# Nanobody mutations at the interface with Vigna RPM1

The starting design was a 118-residue nanobody (VHH), modelled with all three CDR loops against a set of strands and adjoining loops on the disease resistance protein RPM1 from Vigna. The target sequence may represent one domain of that protein.

Target sequence: MDSLKGALGGNPCLRSLWIGKMDAECFPNEGLLPLSLTSLAISHCRNLKELDYKGLHQLSSLKTLSLCLCSNLQCLPEEGLPKSVSYLEIGECPLLKERCQKEGGKDWKKIAHIVTVKIW

Starting design: QVQLVESGGGLVQAGGSLRLSCAASRSNSRVLIMGWYRQAPGKQRELVADIDYEGSADYADSVKGRFTIARDNAKNTAYLQMNSLKPEDTAVYYCNAFLYVFGFRLLWGQGTQVTVSS

Co-folded model of the target and the binder:
């Protein structure tokens, strides 16, 4: 967890970030991710249970959010996702896939406005 | 189009060893994670081991200490060394490669039978 702060903070021009195989239950911490980010991909984070809105909400340039093989990720933040997000991909995340179904999914309202949503 | 070329497998006595390999051919994109899953008859597919391009590996508890995964990034090839094999390791082993090319791409090999006799 702490190993990411120094690396991320050292590149203020970073636009695209992939986080793989992270061993945290909640991500990202407030202030961890660079504000310049336009694309965030999180995969193979098998212990990740939730996304932390406090770490996401200031990412006003974030266009693309991709989540894959996060088998314990239970739901999207209660507050939703940054309004700038226009592409959302959720792959092989069974709990989140159920929550995001158009018919009856409790998180559908949080993503219904997003231009492109791919769930698989 | 990226193709996974698998080799290895076969029949071995309990206590024996096998080495699986998997190459991601024709990829100009970095292969982020490579690994193996296995599926025994009547069971769900389960992770055996995976490894990212920096060398960070995860193992199922059932294989820790017996299996070792490694990769050669120049060849986009992963290797699974399986030592001290047990009958319960009998399964079809599927190579897996994870890429980011216009979104996530999760590729599976055709599968390789590993049979461990007592």

Numbering is sequential along each chain rather than by an antibody scheme, and residues belong to the binder unless identified as the target's. All structures and binding changes came from a model's prediction of each interface, and none was measured.

In CDR1, Leu32 and Ile33 rested on target Trp18, with Ile33 also reaching target Lys21 and His44. In CDR2, Asp50 and Asp58 formed salt bridges to target Lys21, and Asp52 lay against it. Asp50 also paired with target Arg46, which met framework Tyr37 and Leu47. In CDR3, Phe98 covered target Ser43, His44 and Cys68, Phe104 lay on target Trp18 and Ala41, and Leu106 touched target Leu69 and Trp120.

Each variant was built on and compared with the reference, meaning the best design up to that point.

## 1. Leu32 to Lys and Ile33 to Glu

Mutating Leu32 to Lys and Ile33 to Glu in CDR1 brought a large predicted loss. Both original side chains had offered nonpolar surface to target Trp18, and the variant could not be placed reliably. Burying charges there was probably costly, even with target Lys21 nearby as a possible partner for glutamate, but the two effects were not separated.

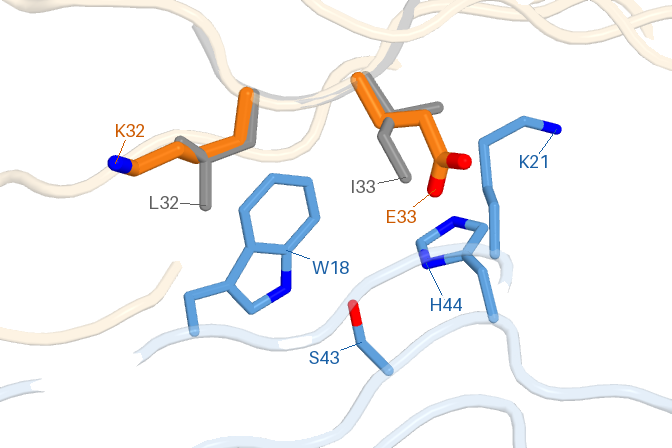
Leu32 to Lys and Ile33 to Glu laid onto the earlier pose, with old side chains gray, new ones orange and target Trp18, Lys21, Ser43 and His44 blue. Throughout, dashed lines are the polar contacts of just the one model drawn; the text follows the consensus of the predictions, so the two can differ.

## 2. Ser56 to Lys

The predicted effect of Ser56 to Lys in CDR2 was positive. Serine had only grazed target Lys21. The longer lysine lay along that residue, hydrogen-bonded to its backbone and formed a salt bridge with target Asp23, so added reach and charge plausibly helped. Target Arg46 gained a salt bridge with Asp58 and lost its hydrogen bond with Tyr37. This variant became the reference.

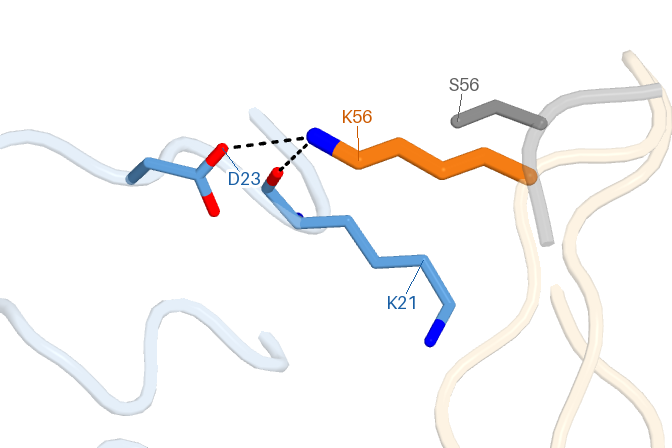
Ser56 to Lys, shown with target Lys21 and Asp23.

## 3. Leu32 to Phe

Changing Leu32 to Phe gave a predicted loss. The ring met target Trp18 as leucine had, but the binder moved. Phe98 left target His44 and Phe104 left target Ser66, while new contacts included Tyr37 with target Leu69. In this background, the extra bulk may have unsettled the fit of CDR3. Leucine stayed.

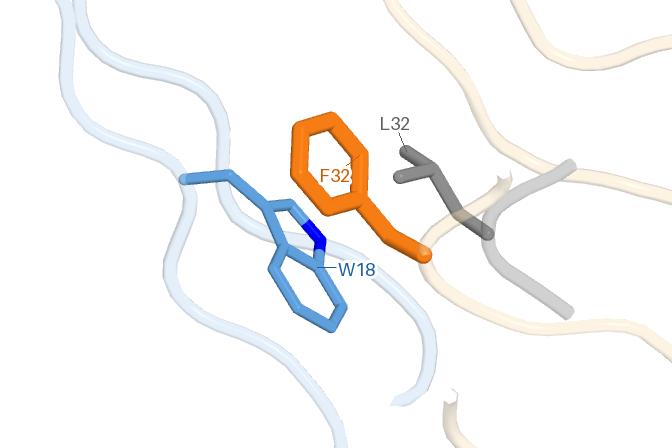
Leu32 to Phe beside target Trp18.

## 4. Arg30 to Ile and Tyr53 to Ile

Together, Arg30 to Ile in CDR1 and Tyr53 to Ile in CDR2 had a negative predicted effect. Arg30 had lacked a stable partner, and Ile30 merely brushed target Ala7 and Gly10. Ile53 did not keep tyrosine's contact with target Trp18, and in the shifted pose Lys56 lost its hydrogen bond to the target backbone. Reduced aromatic packing is a plausible cause, although neither mutation was tested alone.

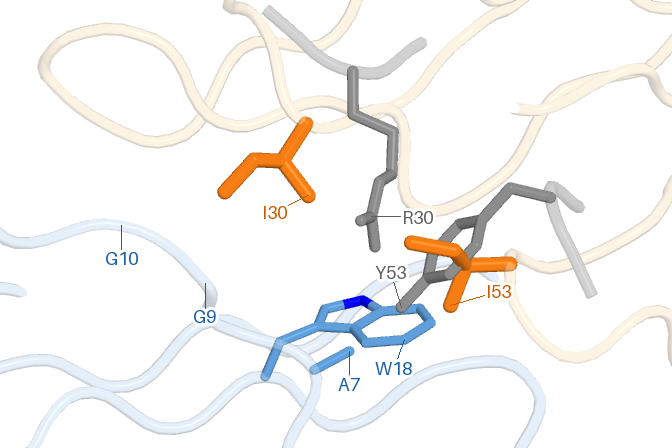
Arg30 to Ile and Tyr53 to Ile, with target Ala7, Gly9, Gly10 and Trp18.

## 5. Asp52 to Glu

Lengthening Asp52 to Glu in CDR2 produced a predicted loss. Either acid lay against target Lys21, but with glutamate the binder shifted, taking Tyr53 off target Trp18 and Lys56 off target Lys21. New contacts, including a hydrogen bond from Trp108 to target Glu92, apparently did not compensate. Because the charge was unchanged, the extra methylene was the likely difficulty.

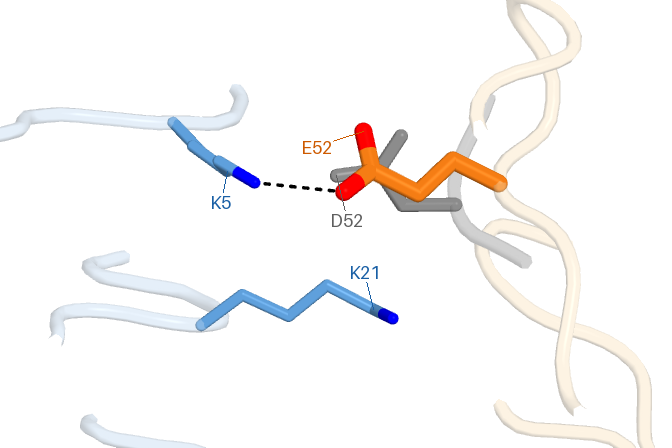
Asp52 to Glu, with target Lys5 and Lys21.

## 6. Ile33 to Tyr

Mutating Ile33 to Tyr produced a predicted gain. Tyrosine kept the same partners, target Trp18, Lys21 and His44, and its broad ring may have better filled the space among their rings and aliphatic chain. As the pose adjusted, Asp50 settled against target Lys21 and Asn96 hydrogen-bonded to target His44.

There were apparent costs. Lys56 lost its hydrogen bond and packing with target Lys21, leaving their positive charges close together, and Asp58 parted from target Arg46. Tyr33 joined Lys56 in the reference.

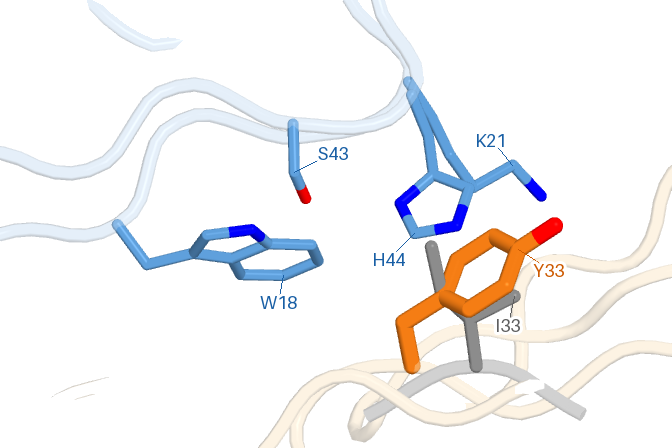
Ile33 to Tyr among target Trp18, Lys21, Ser43 and His44.

## 7. Lys56 to Trp

A large predicted loss followed the mutation of Lys56 to Trp. It removed the positive charge next to target Lys21, yet no dependable binding pose emerged. A rigid indole may have been too bulky for a site that had accepted small serine and flexible lysine.

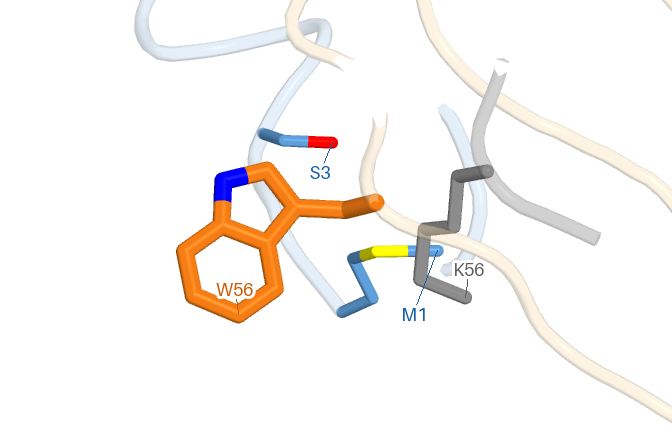
Lys56 to Trp, with target Met1 and Ser3.

## 8. Leu32 to Lys

On its own, Leu32 to Lys had a strongly negative predicted effect. Leucine had rested on target Trp18, whereas the variant's placement was uncertain. Lysine here was thus enough to disrupt the modelled complex without Glu33, suggesting that this contact needed a nonpolar side chain.

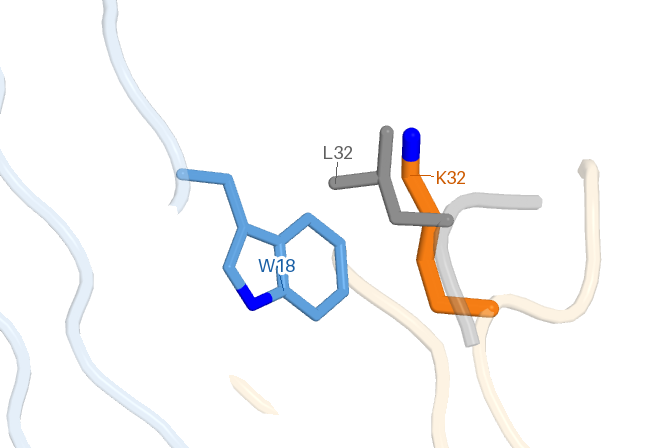
Leu32 to Lys beside target Trp18.

## 9. Leu32 to Phe and Val101 to Tyr

Combining Leu32 to Phe with Val101 to Tyr in CDR3 left predicted binding essentially unchanged. Position 32 stayed on target Trp18, neither residue at 101 engaged the target consistently, and Phe104 lost contact with target Leu17 and Trp18. The loss seen in variant 3 did not recur, which could reflect either Tyr33 or Tyr101. Neither new mutation was kept.

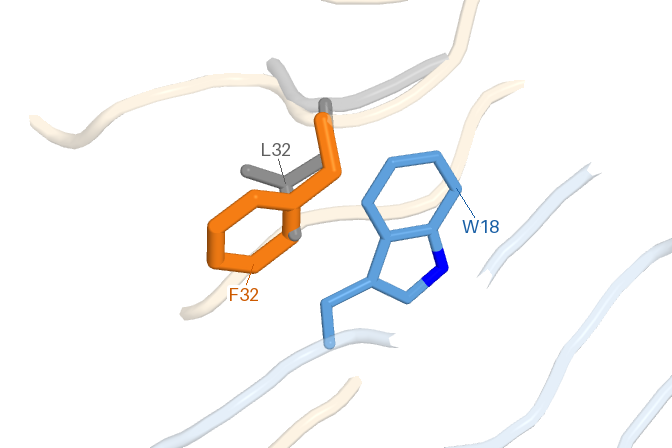
Leu32 to Phe, shown with target Trp18.

## 10. Tyr33 to Ser and Phe98 to Ser

Shortening Tyr33 to Ser and Phe98 to Ser caused a large predicted loss. Tyr33 had spanned target Trp18, Lys21 and His44, while Phe98 had covered target Trp18, Ala41, Ser43 and Cys68. The model could not settle on a pose, perhaps because the small polar replacements left the center of the interface unfilled.

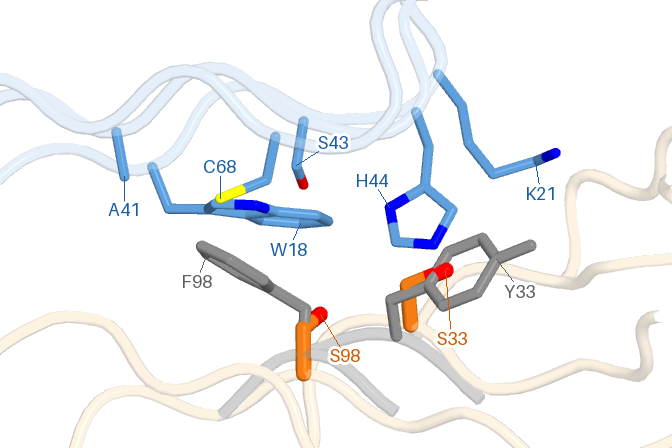
Tyr33 to Ser and Phe98 to Ser, with target Trp18, Lys21, Ala41, Ser43, His44 and Cys68.

## 11. Asp50 to Leu and Phe98 to Leu

For Asp50 to Leu with Phe98 to Leu, the predicted effect was strongly negative. No reliable pose remained to inspect. Leucine cannot reproduce the salt bridge from Asp50 to target Lys21, and it offers the target's strands less flat surface than Phe98 did. Either change, or both, could have been responsible.

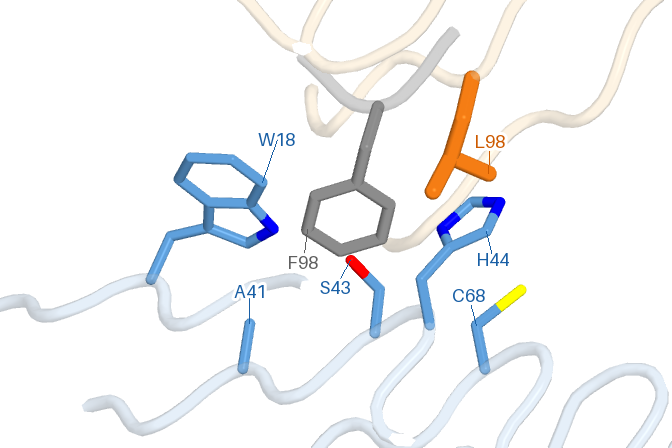
Phe98 to Leu, with target Trp18, Ala41, Ser43, His44 and Cys68.

## 12. Asp52 to Tyr

Changing Asp52 to Tyr led to a large predicted loss. Tyrosine still touched target Lys21, and it also reached target Ala7 and hydrogen-bonded to the backbone of target Gly20. Other residues picked up target Gly10 and Pro12, while Tyr53 left target Trp18. That departure or the missing negative charge may have mattered, but the contacts did not explain so large a loss.

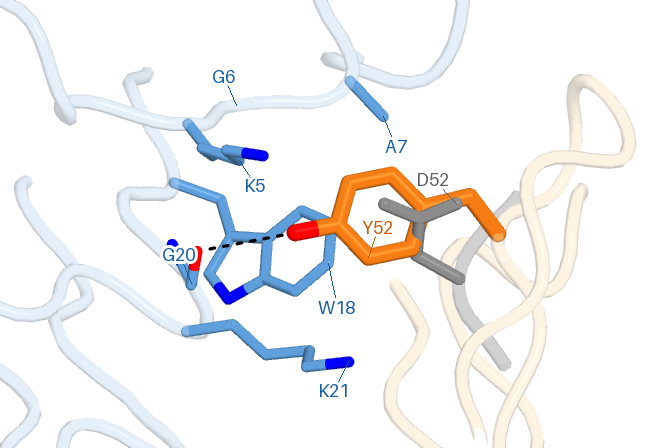
Asp52 to Tyr, with target Lys5, Gly6, Ala7, Trp18, Gly20 and Lys21.

## 13. Tyr33 to Leu and Phe98 to His

Pairing Tyr33 to Leu with Phe98 to His had a strongly negative predicted effect. Both original rings had met target Trp18 and its neighbors, and without them the binder had no well-defined placement. Leucine preserved hydrophobicity and histidine preserved a ring, but the pair probably supplied too little nonpolar surface. Their separate contributions remained unknown.

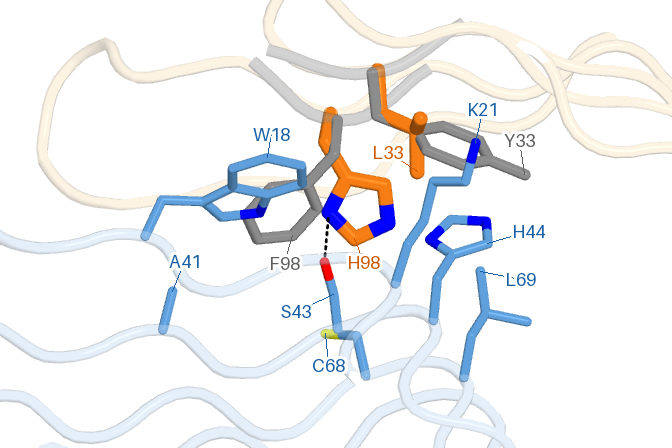
Tyr33 to Leu and Phe98 to His, with target residues including Trp18, Lys21, His44 and Cys68.

## 14. Asp50 to Asn

The mutation of Asp50 to Asn gave a large predicted loss. Aspartate had sat against target Lys21 in a salt bridge, and the amide variant yielded no trustworthy pose. Asparagine is nearly the same size but neutral, which pointed to the charge as an important feature.

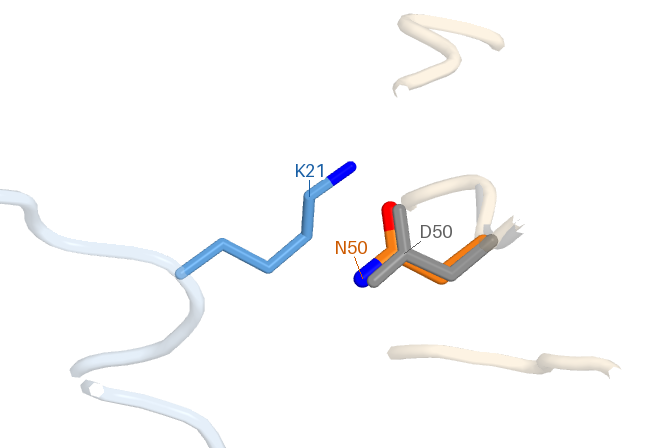
Asp50 to Asn laid onto the earlier pose, with target Lys21.

## 15. Asp50 to Trp

With Asp50 to Trp, the predicted effect was strongly negative. The model failed to position this variant with any certainty. Tryptophan removed the carboxylate that had paired with target Lys21, and its bulk probably crowded the site as well.

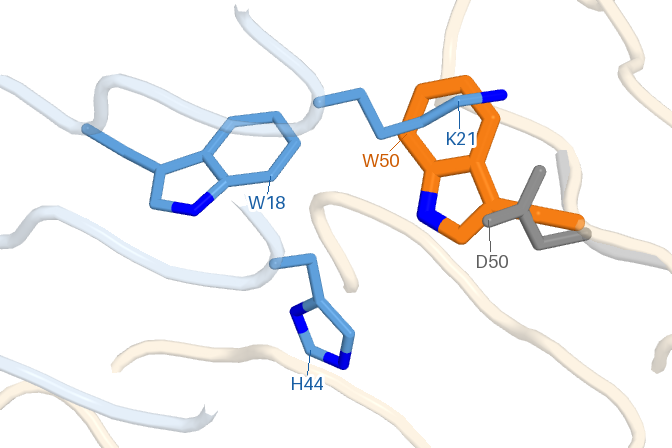
Asp50 to Trp laid onto the earlier pose, with target Trp18, Lys21 and His44.

## 16. Asp52 to Pro and Phe104 to Asn

A predicted loss came from Asp52 to Pro combined with Phe104 to Asn. Position 52 traded target Lys21 for target Trp18. Phe104 had covered target Ser16, Leu17, Trp18 and Ala41, whereas asparagine only skimmed target Glu89. The binder shifted, and Tyr53 again left target Trp18. Lost strand coverage and a proline-constrained CDR2 were both possible causes.

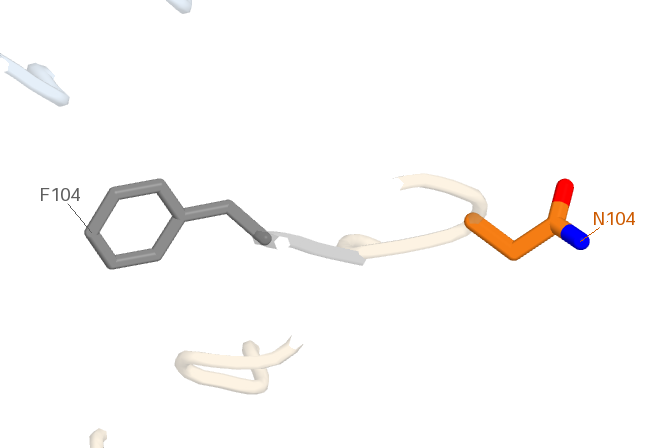
Phe104 to Asn, with the old binder laid onto the new pose and no target residue near enough to draw.

## 17. Leu32 to Phe and Ala57 to Ile

Combining Leu32 to Phe with Ala57 to Ile in CDR2 gave a predicted gain. Direct contacts explained little, since position 32 remained on target Trp18 and position 57 still only grazed target Lys21. Neighboring Lys56, however, again lay along target Lys21 and hydrogen-bonded to its backbone, and their charges were no longer close. The branched isoleucine may have steadied the loop, but it was never tested alone, so the gain belonged to the pair. Both mutations entered the reference.

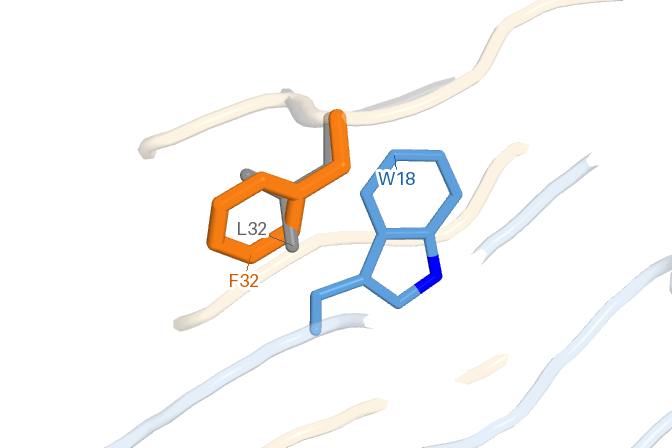
Leu32 to Phe next to target Trp18.

## 18. Asp50 to Ser

The predicted effect of Asp50 to Ser was negative. Serine replaced the packing and salt bridge at target Lys21 with a hydrogen bond, and Lys56 added a backbone hydrogen bond to the same residue. Neutral bonding apparently made up for only part of the lost charge pair. The loss was milder than with asparagine or tryptophan, although those were tested on a different reference. Asp50 stayed.

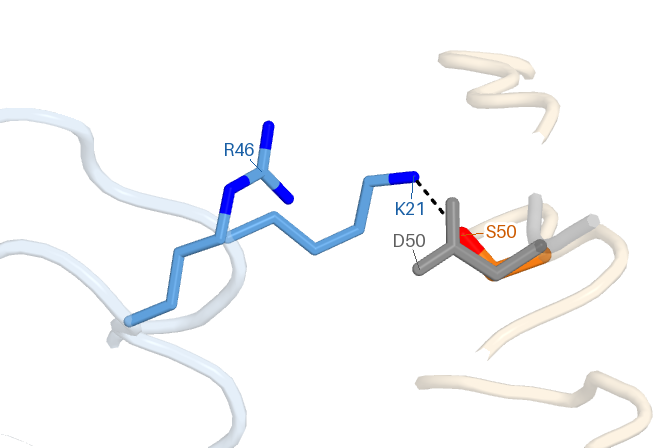
Asp50 to Ser, with target Lys21 and Arg46.

## The resulting design

Variant 17 was the best overall. It carried Leu32 to Phe, Ile33 to Tyr, Ser56 to Lys and Ala57 to Ile, with a large predicted gain over the start and a confidently modelled interface.

Final design: QVQLVESGGGLVQAGGSLRLSCAASRSNSRVFYMGWYRQAPGKQRELVADIDYEGKIDYADSVKGRFTIARDNAKNTAYLQMNSLKPEDTAVYYCNAFLYVFGFRLLWGQGTQVTVSS

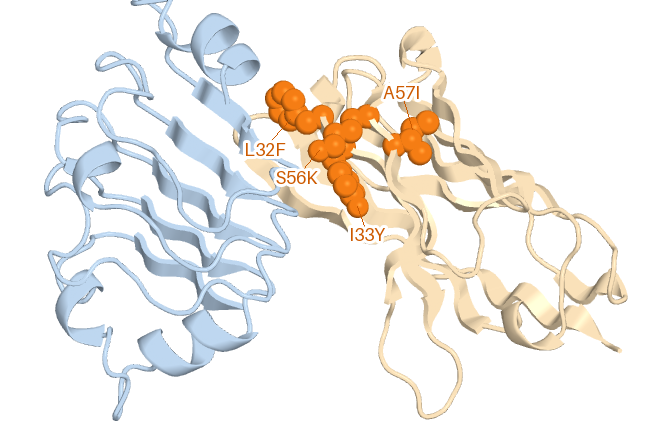
The whole final complex, with the target pale blue, the binder pale orange and side chains that differ from the start as orange spheres.

## What this target wants from a binder

The predictions favored aromatic packing around target Trp18, supplied by Phe32, Tyr33, Tyr53, Phe98 and Phe104. Tyrosine at 33 had the most direct support, since the rings at 53, 98 and 104 were removed only in paired mutations. Position 32 suited a nonpolar residue, with the value of phenylalanine depending on the surrounding sequence.

Around target Lys21, the favored arrangement had aspartate at 50 and 52, a salt bridge from Asp58, and Lys56 reaching the target backbone with Ile57 beside it. Every variant that replaced Asp50 or Asp52 brought a predicted loss, and each one altered at 52 also took Tyr53 off target Trp18.

Other contacts completed the modelled interface but were never tested by mutation. Asn96 hydrogen-bonded to target His44, Leu106 covered target Cys68, Leu69 and Trp120, and framework Arg45 and Trp108 engaged target Glu92.

The predictions argued against lysine at 32, tryptophan at 56, neutral residues at 50, larger side chains at 52 and shrinking the central rings together. They favored keeping the aromatic cluster on target Trp18 and the short acids at target Lys21, even where a replacement offered extra contacts.